Scientist: The target is a bacterial NusG-like N-terminal domain-containing protein.

Target sequence: MNDRKLERLWYVMHTKSRHEKVVNDLLLKKSVETYLPIVTMRSKRRDRKAMIRVPLFPGYLFVKTDLHPNSHLEVVKTAGAVRLIGNKQGPVPVPDETVESLQIMVDSNNPVTTGHRLTSGDKVMVVYGPFAGVVGTFVRYGGKGRVIVNIEALGQYAGVEVSEEDIEIIPKILS

Starting minibinder: DEEERRQRRFNIFAQEIVARYRFLLSEAETEEEREEIIREAGEDLRELFSIYGIDVDDPEMLERVFELLLLMFESQ

The two are predicted to dock like this:
């Protein structure tokens, strides 16, 4: 049988939601080399000491394999695996230096920095609580965060008082 | 599940950044324009990562991550 891809290269594996670790473990049991980047994030304010460990790329991990038909089939038939990411010609490899750089970055990842998380003037969305869904500008006054919403009918602005943990910054590109 | 919601939002924002810059790259005519677009995408990713508490200082790494995300979120 002719195998057009005999070289072992890195590929991106798409997995079912929250199956990244399961797929990673199953592939390792099959002696398939993998890399699942896990980073540490700060949890909610109520449990300030709790750190959570999550996939850097939800629904994805890296698999180092050749694309011999038997190898390809074994990888994609793994429970929770969806496919190797690619185009019409097949899976597209990831450069080795990209995977190596990710490993370095993740190994040196620092704890969540609370400084500069929210600054007055930031465009934000309220994501929890009775004001969930409100979009506006964050303002800090008297040690409390508020989101200023433009009330067009009144030609005025209103502030809703919210906990900073209930707010996410909207990236500039999306505002 | 709060953790799951944060991850979903991160993924949505990442996909939107990728979609915007994929379009800009498709219109770039020079290597200088392409390089500028990739650099800008990297800075947007830096902001996204920072919102979720991941500090990435290396601009070249951010550019590599952007190209990886382009692959992950192919238009289909």
């Amino acid at each position: 049988m002719n195998d057009r891809k005999l070289e072992r290269l890195w590929y991106v594996m798409h997995t079912k939601s929250r199956h990244e670790k399961v797929v990673n473990d199953l592939l390792l049991k099959k002696s398939v080399e993998t890399y699942l980047p896990i980073v540490t994030m700060r949890s909610k304010r109520r449990d300030r000491k709790a750190m959570i460990r999550v996939p850097l790329f939800p629904g994805y991990l890296f698999v180092k394999t050749d694309l011999h038909p038997n190898s390809h089939l074994e990888v994609v038939k793994t429970a929770g695996a969806v496919r190797l990411i690619g185009n019409k010609q097949g899976p597209v490899p990831v450069p080795d230096e990209t995977v190596e750089s990710l490993q370095i970055m993740v190994d040196s990842n620092n704890p969540v920095t609370t400084g500069h998380r929210l600054t007055s003037g930031d465009k934000v969305m309220v994501v929890y609580g009775p004001f969930a869904g409100v979009v506006g500008t964050f303002v800090r006054y008297g040690g409390k965060g508020r989101v200023i919403v433009n009330i067009e009918a009144l030609g005025q602005y209103a502030g809703v008082e919210v906990s900073e943990e209930d707010i996410e910054i909207i990236p500039k590109i999306l505002s | 599940d709060e953790e799951e919601r944060r991850q979903r939002r991160f993924n949505i924002f990442a996909q939107e950044i990728v979609a915007r810059y994929r379009f800009l790259l498709s219109e770039a005519e020079t290597e200088e324009e392409r390089e500028e677009i990739i650099r800008e995408a990297g800075e947007d990713l830096r902001e996204l990562f920072s919102i979720y508490g991941i500090d990435v200082d290396d601009p070249e790494m951010l550019e590599r991550v952007f190209e990886l995300l382009l692959l992950m979120f192919e238009s289909q």

Colleague: All the structures and binding effects we discuss are computed, and none has been measured.

Scientist: The first round is F13L/I54G. Binder Phe13, in helix 1, rests against target Pro171 and Leu174, while loop residue Ile54 meets target Val39. What happens?

Colleague: Predicted binding is far weaker, so the starting design remains the current lead. The variant cannot be placed reliably on the target. Both changes remove nonpolar surface, and glycine may loosen the loop, but neither can be blamed alone.

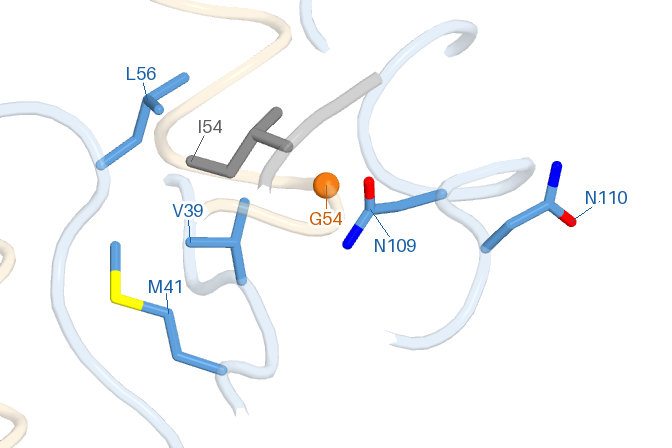
I54G overlaid on the earlier pose, with the old side chain gray, the new residue orange, and target residues including Val39 and Asn109 blue. These views use one predicted model apiece and draw its polar contacts as dashes; the text goes by what most predictions agree on, which may be fewer bonds.

Scientist: What about R64F/M72I, in helix 3? Arg64 lies against target Glu97 and Thr98, and Met72 against target Val12, Phe57, Tyr60 and Phe62.

Colleague: That ranks lower. Phe64 only grazes target Thr98 and Ser101, and Ile72 loses Phe62. Poorer packing may outweigh a new hydrogen bond from the binder's Ser75 backbone to target Arg83.

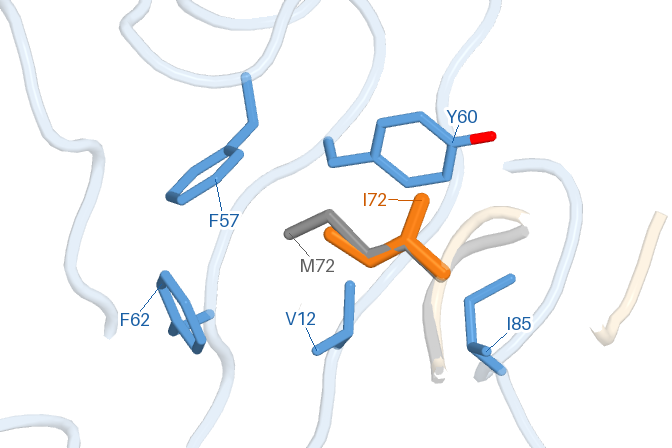
M72I among target Val12, Phe57, Tyr60 and Phe62.

Scientist: And L71N? Leu71, also in helix 3, contacts target Ile85 and Val92.

Colleague: Predicted affinity is higher, and this becomes the current lead. Asn71 hardly reaches those residues, but binder Glu2 gains target Arg45, Phe10 gains target Phe57, and Gly53 forms a backbone hydrogen bond with target Asn110. Some other packing is lost, so the benefit may come from the whole binder settling differently.

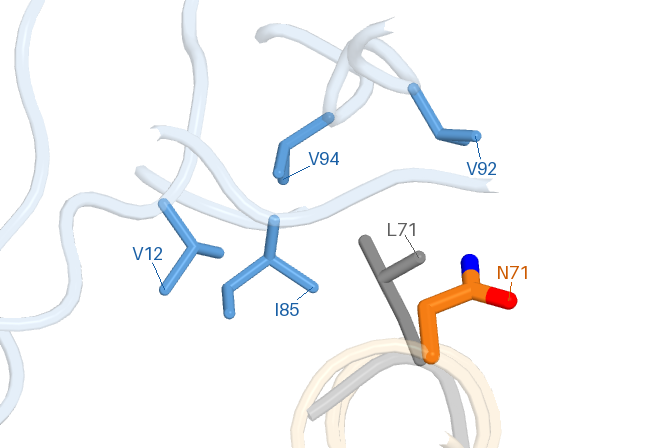
L71N beside target Ile85 and Val92.

Scientist: In helix 2, Glu47 touches target Pro171 and Lys172 and hydrogen-bonds to the Lys172 backbone. How does E47W fare?

Colleague: It is computed to be unfavorable. Trp47 makes no lasting target contact, and binder Ile51 loses target Ile169. The bulky ring probably cannot reproduce that polar link to the backbone.

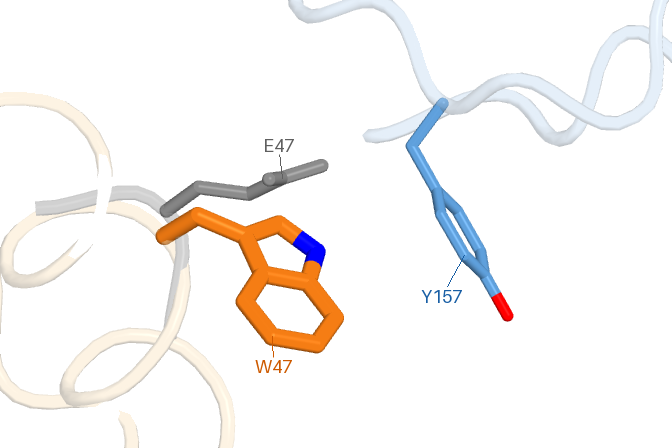
E47W with target Tyr157, the old binder overlaid on the new pose.

Scientist: Binder Arg64 now hydrogen-bonds to target Ser101 as well as touching Glu97 and Thr98. What does R64H do?

Colleague: It gives a much poorer predicted binder, with no dependable bound arrangement. Histidine is shorter and mostly uncharged, so it probably lacks arginine's reach and its attraction to the acidic Glu97.

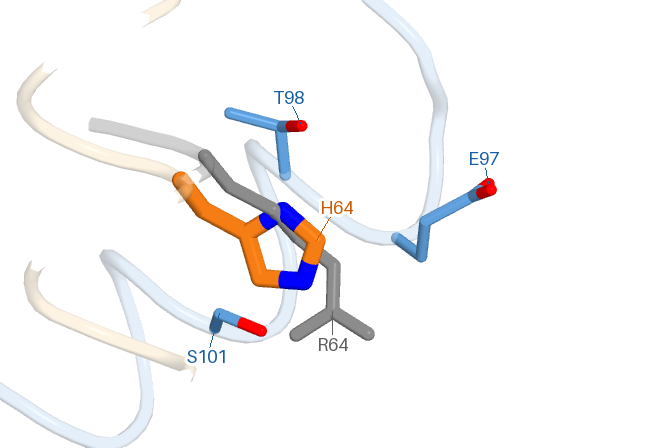
R64H beside target Glu97, Thr98 and Ser101.

Scientist: Take E2N/L68F. Glu2, in helix 1, hydrogen-bonds to target Ser43 and touches Arg45. Leu68, in helix 3, nestles against target Phe62, Val94 and Thr98.

Colleague: Predicted affinity is far lower, and the binder's position becomes uncertain. Phenylalanine may crowd the leucine site, while asparagine removes a negative charge near Arg45. This round cannot separate those effects.

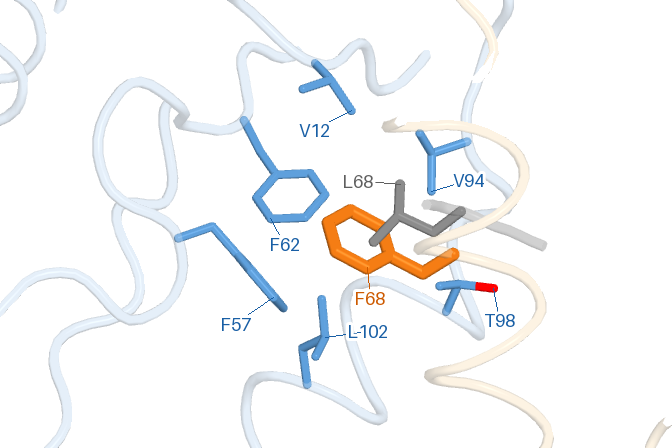
L68F among target Phe62, Val94 and Thr98.

Scientist: What of R64H/M72Y? Arg64 meets target Glu97, Thr98 and Ser101, and Met72 now meets target Val12, Phe57 and Tyr60.

Colleague: The pair ranks far lower and yields no trustworthy complex. Tyrosine might be too bulky here, but R64H alone is already very unfavorable, so we learn little about Tyr72.

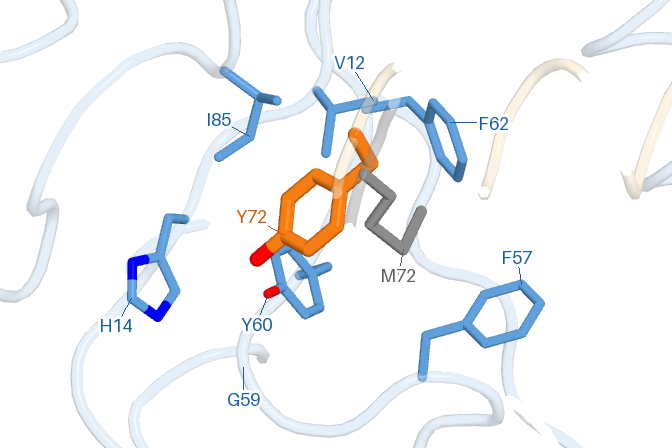
M72Y overlaid on the earlier pose, near target Val12, Phe57 and Tyr60.

Scientist: And M72I alone, replacing the methionine against target Val12, Phe57 and Tyr60?

Colleague: Predicted binding is much weaker, with no reliable placement to inspect. Isoleucine is also hydrophobic, but it branches near the backbone. I infer that this patch prefers methionine's longer, flexible chain.

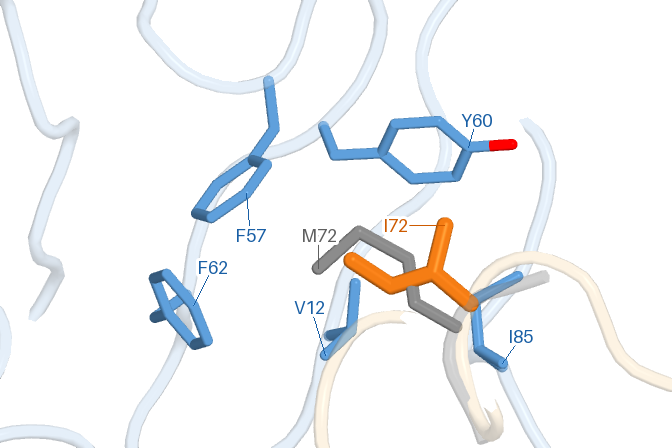
M72I with target Val12, Phe57, Tyr60 and Ile85.

Scientist: How about E47Q? Binder Glu47 still contacts target Pro171 and Lys172, including the backbone hydrogen bond.

Colleague: This is a better predicted binder and becomes the current lead, retaining L71N. Gln47 keeps Pro171 and the hydrogen bond, suggesting that a neutral amide suffices. Elsewhere, binder Phe10 gains target Met41, Asn11 bonds to the target's Leu56 backbone, and Arg6 no longer sits close to the like-charged target Lys44. Any of these might contribute.

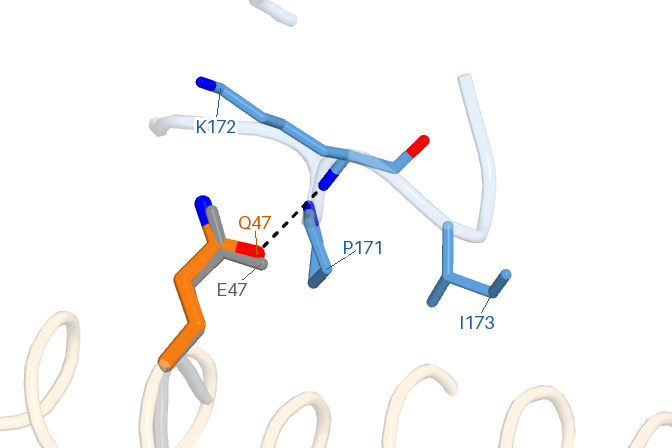
E47Q beside target Pro171, Lys172 and Ile173.

Scientist: Binder Glu2 now lies against target Arg45 and Tyr128. What follows from E2D?

Colleague: Predicted affinity is lower. Asp2 keeps Arg45 but loses Tyr128, and binder Arg6 again approaches target Lys44. Since the charge is unchanged, the shorter reach is a plausible cause.

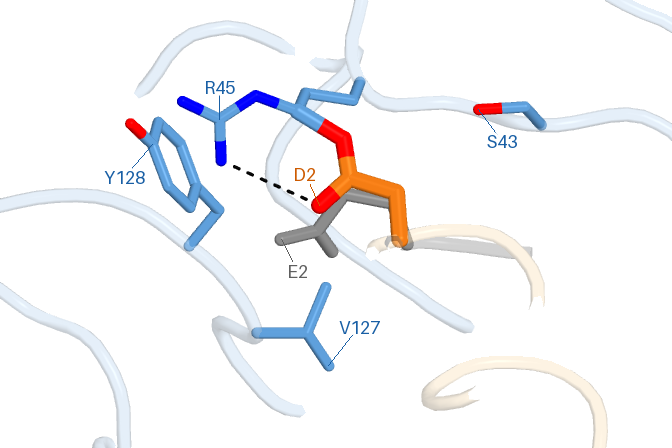
E2D near target Ser43, Arg45 and Tyr128.

Scientist: Consider I17L/M61A. Ile17, in helix 1, contacts target Pro171, Ile173 and Leu174. Met61, in helix 3, contacts target Ser101, Ile104 and Met105.

Colleague: It ranks about the same, so the current lead stays. Leu17 only brushes Ile173 and Leu174, and Ala61 scarcely reaches Ser101. New packing may compensate, as binder Tyr21 meets Ile173 and binder Phe49 meets target Leu56 and Phe57.

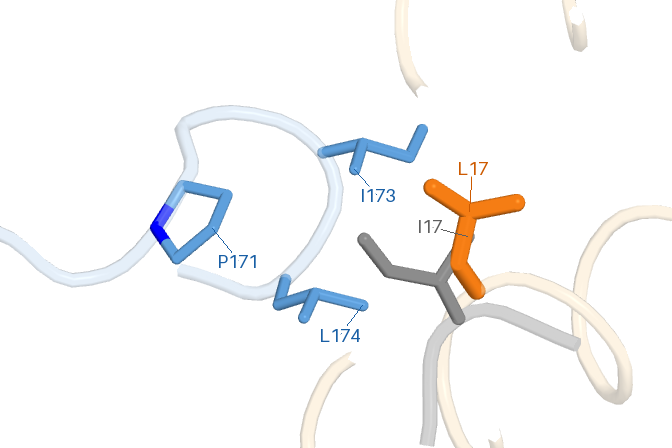
I17L beside target Pro171, Ile173 and Leu174.

Scientist: And E4Y/I17V? Glu4, in helix 1, forms a salt bridge with target Arg18, while Ile17 touches target Pro171, Ile173 and Leu174.

Colleague: Predicted binding is stronger, and both changes join the current lead. Tyr4 lies against target Arg18, Glu20, Pro55 and Pro58, hydrogen-bonding to Glu20 and the Arg18 backbone. Binder Asp1 takes over the salt bridge, and Val17 keeps only Leu174. Tyrosine's ring and hydroxyl seem suited to this partly polar patch, though neither change is tested alone.

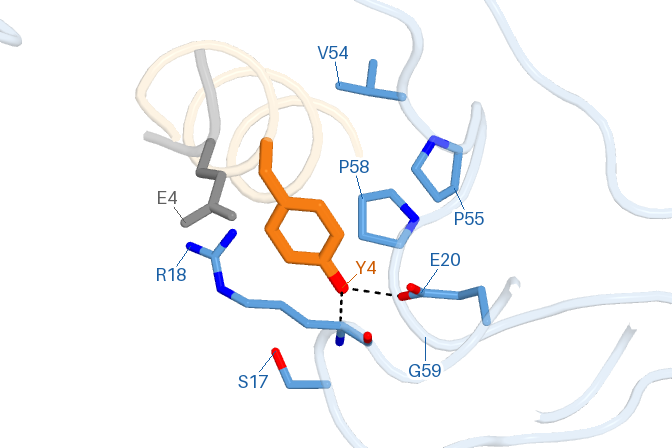
E4Y among target Arg18, Glu20, Pro55 and Pro58.

Scientist: Binder Asn71 only skims target Ile85 and Val92. What does the reversal N71L do?

Colleague: It is computed to be unfavorable. Leu71 regains packing with both, but binder Tyr4 loses target Pro55, and Gln7 loses its bond to the target's Leu56 backbone. Local contacts do not explain the result. Both rounds at this position suggest that leucine compromises the fit elsewhere.

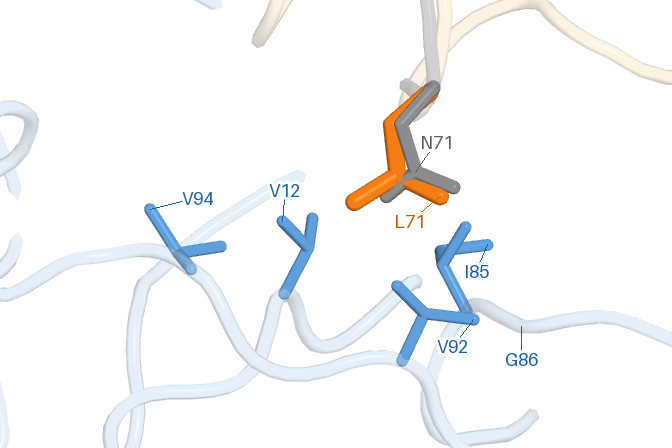
N71L near target Ile85, Val92 and Val94.

Scientist: Next is D1P/R6K. Asp1, at the binder's tip, forms a salt bridge with target Arg18. Arg6, in helix 1, forms one with target Glu168, though it sits near Lys44.

Colleague: That ranks far lower. Pro1 has no persistent contact, and Lys6 rests on target Ile52 instead. Losing both salt bridges probably unsettles the start of helix 1, but each change's share is unknown.

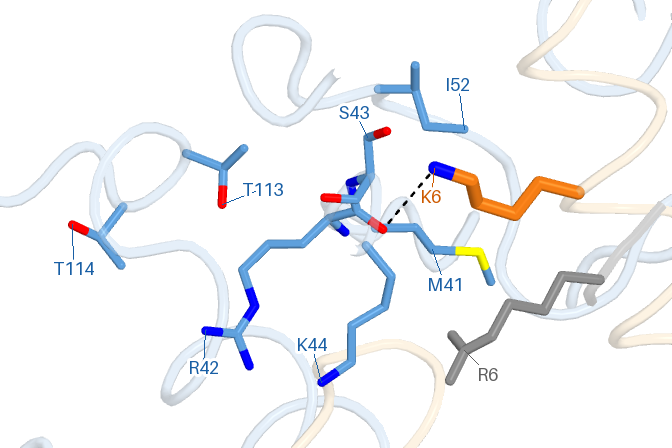
R6K near target Ser43, Lys44 and Ile52.

Scientist: What about M72L, where binder Met72 touches target Val12, Phe57 and Tyr60?

Colleague: Predicted affinity is much lower. Leu72 keeps Val12 and Tyr60 but loses Phe57, and distant binder Tyr4 loses its hydrogen bonds. As with isoleucine, a branched chain seems a poor match for the site's shape.

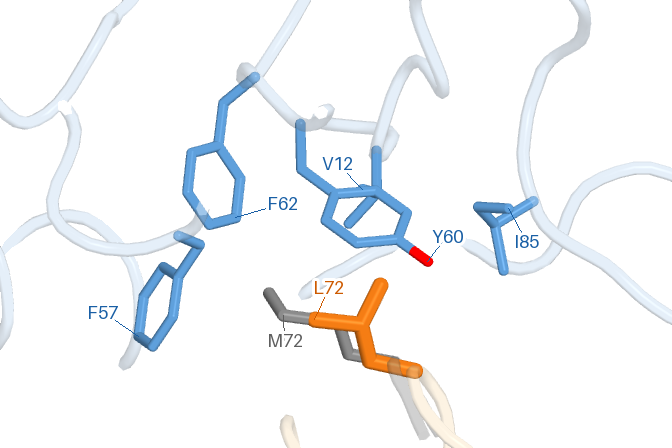
M72L among target Val12, Phe57 and Tyr60.

Scientist: Tyr52, in binder helix 2, hydrogen-bonds to target Glu168. How does Y52F compare?

Colleague: Predicted binding is essentially unchanged, and the current lead keeps tyrosine. Phe52 lacks the hydroxyl and holds no stable target contact, which suggests the bond contributes little overall.

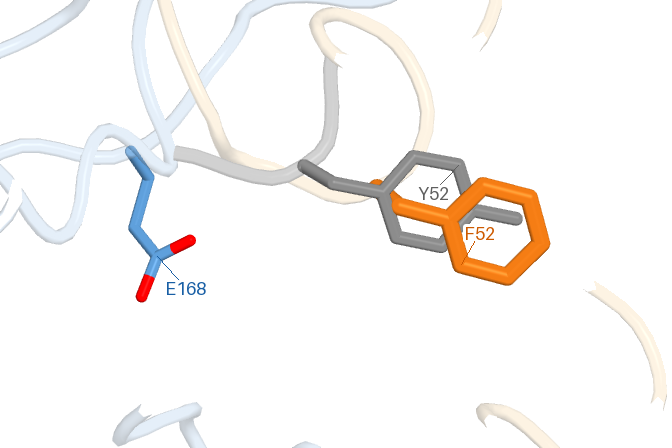
Y52F with target Glu168.

Scientist: And E74Q? Glu74, in the loop after helix 3, has no consistent target partner.

Colleague: It ranks about level and is not carried forward. Gln74 hydrogen-bonds to the backbone of target Gly86, but that may merely replace a bond to water.

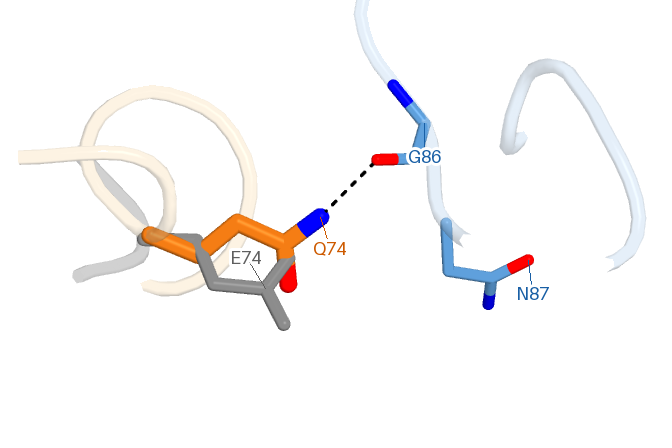
E74Q beside target Gly86 and Asn87.

Scientist: Which design is best overall?

Colleague: The one carrying E4Y/I17V/E47Q/L71N. It ranks far higher than the start, and its interface is predicted with confidence.

Final sequence: DEEYRRQRRFNIFAQEVVARYRFLLSEAETEEEREEIIREAGEDLRQLFSIYGIDVDDPEMLERVFELLLNMFESQ

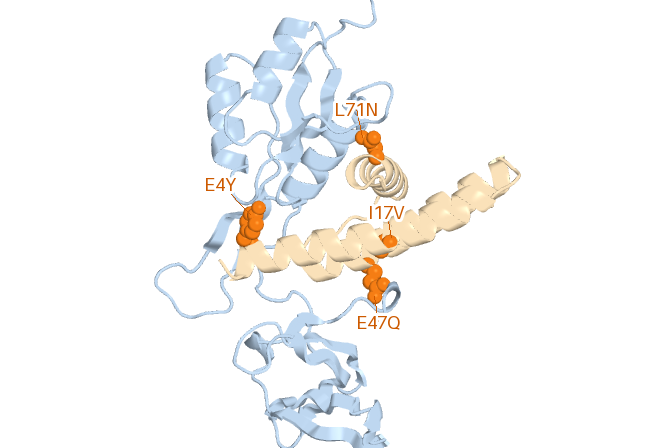
The final complex, with the target pale blue, the binder pale orange, and side chains that differ from the start as orange spheres.

Scientist: So what does this target want from a binder?

Colleague: In helix 3, the predictions favor flexible, unbranched Met72 against target Val12, Phe57 and Tyr60, with Leu68 packed nearby. They also favor long, charged Arg64 by target Glu97 and Ser101, and polar asparagine over leucine at 71.

In helix 1, they favor aromatic Tyr4 by target Arg18 and Glu20, and the salt bridges from Arg6 and nearby Asp1, although that evidence comes from paired changes. Position 2 prefers glutamate's reach, and position 47 in helix 2 prefers neutral glutamine. Positions 17, 52, 61 and 74 appear more tolerant.

The predictions argue against isoleucine or leucine at 72, histidine at 64, tryptophan at 47 and aspartate at 2. F13L, I54G, E2N and L68F are also suspect, though tested only in pairs. Extra local contact does not guarantee stronger predicted binding, so judge each change across the whole interface.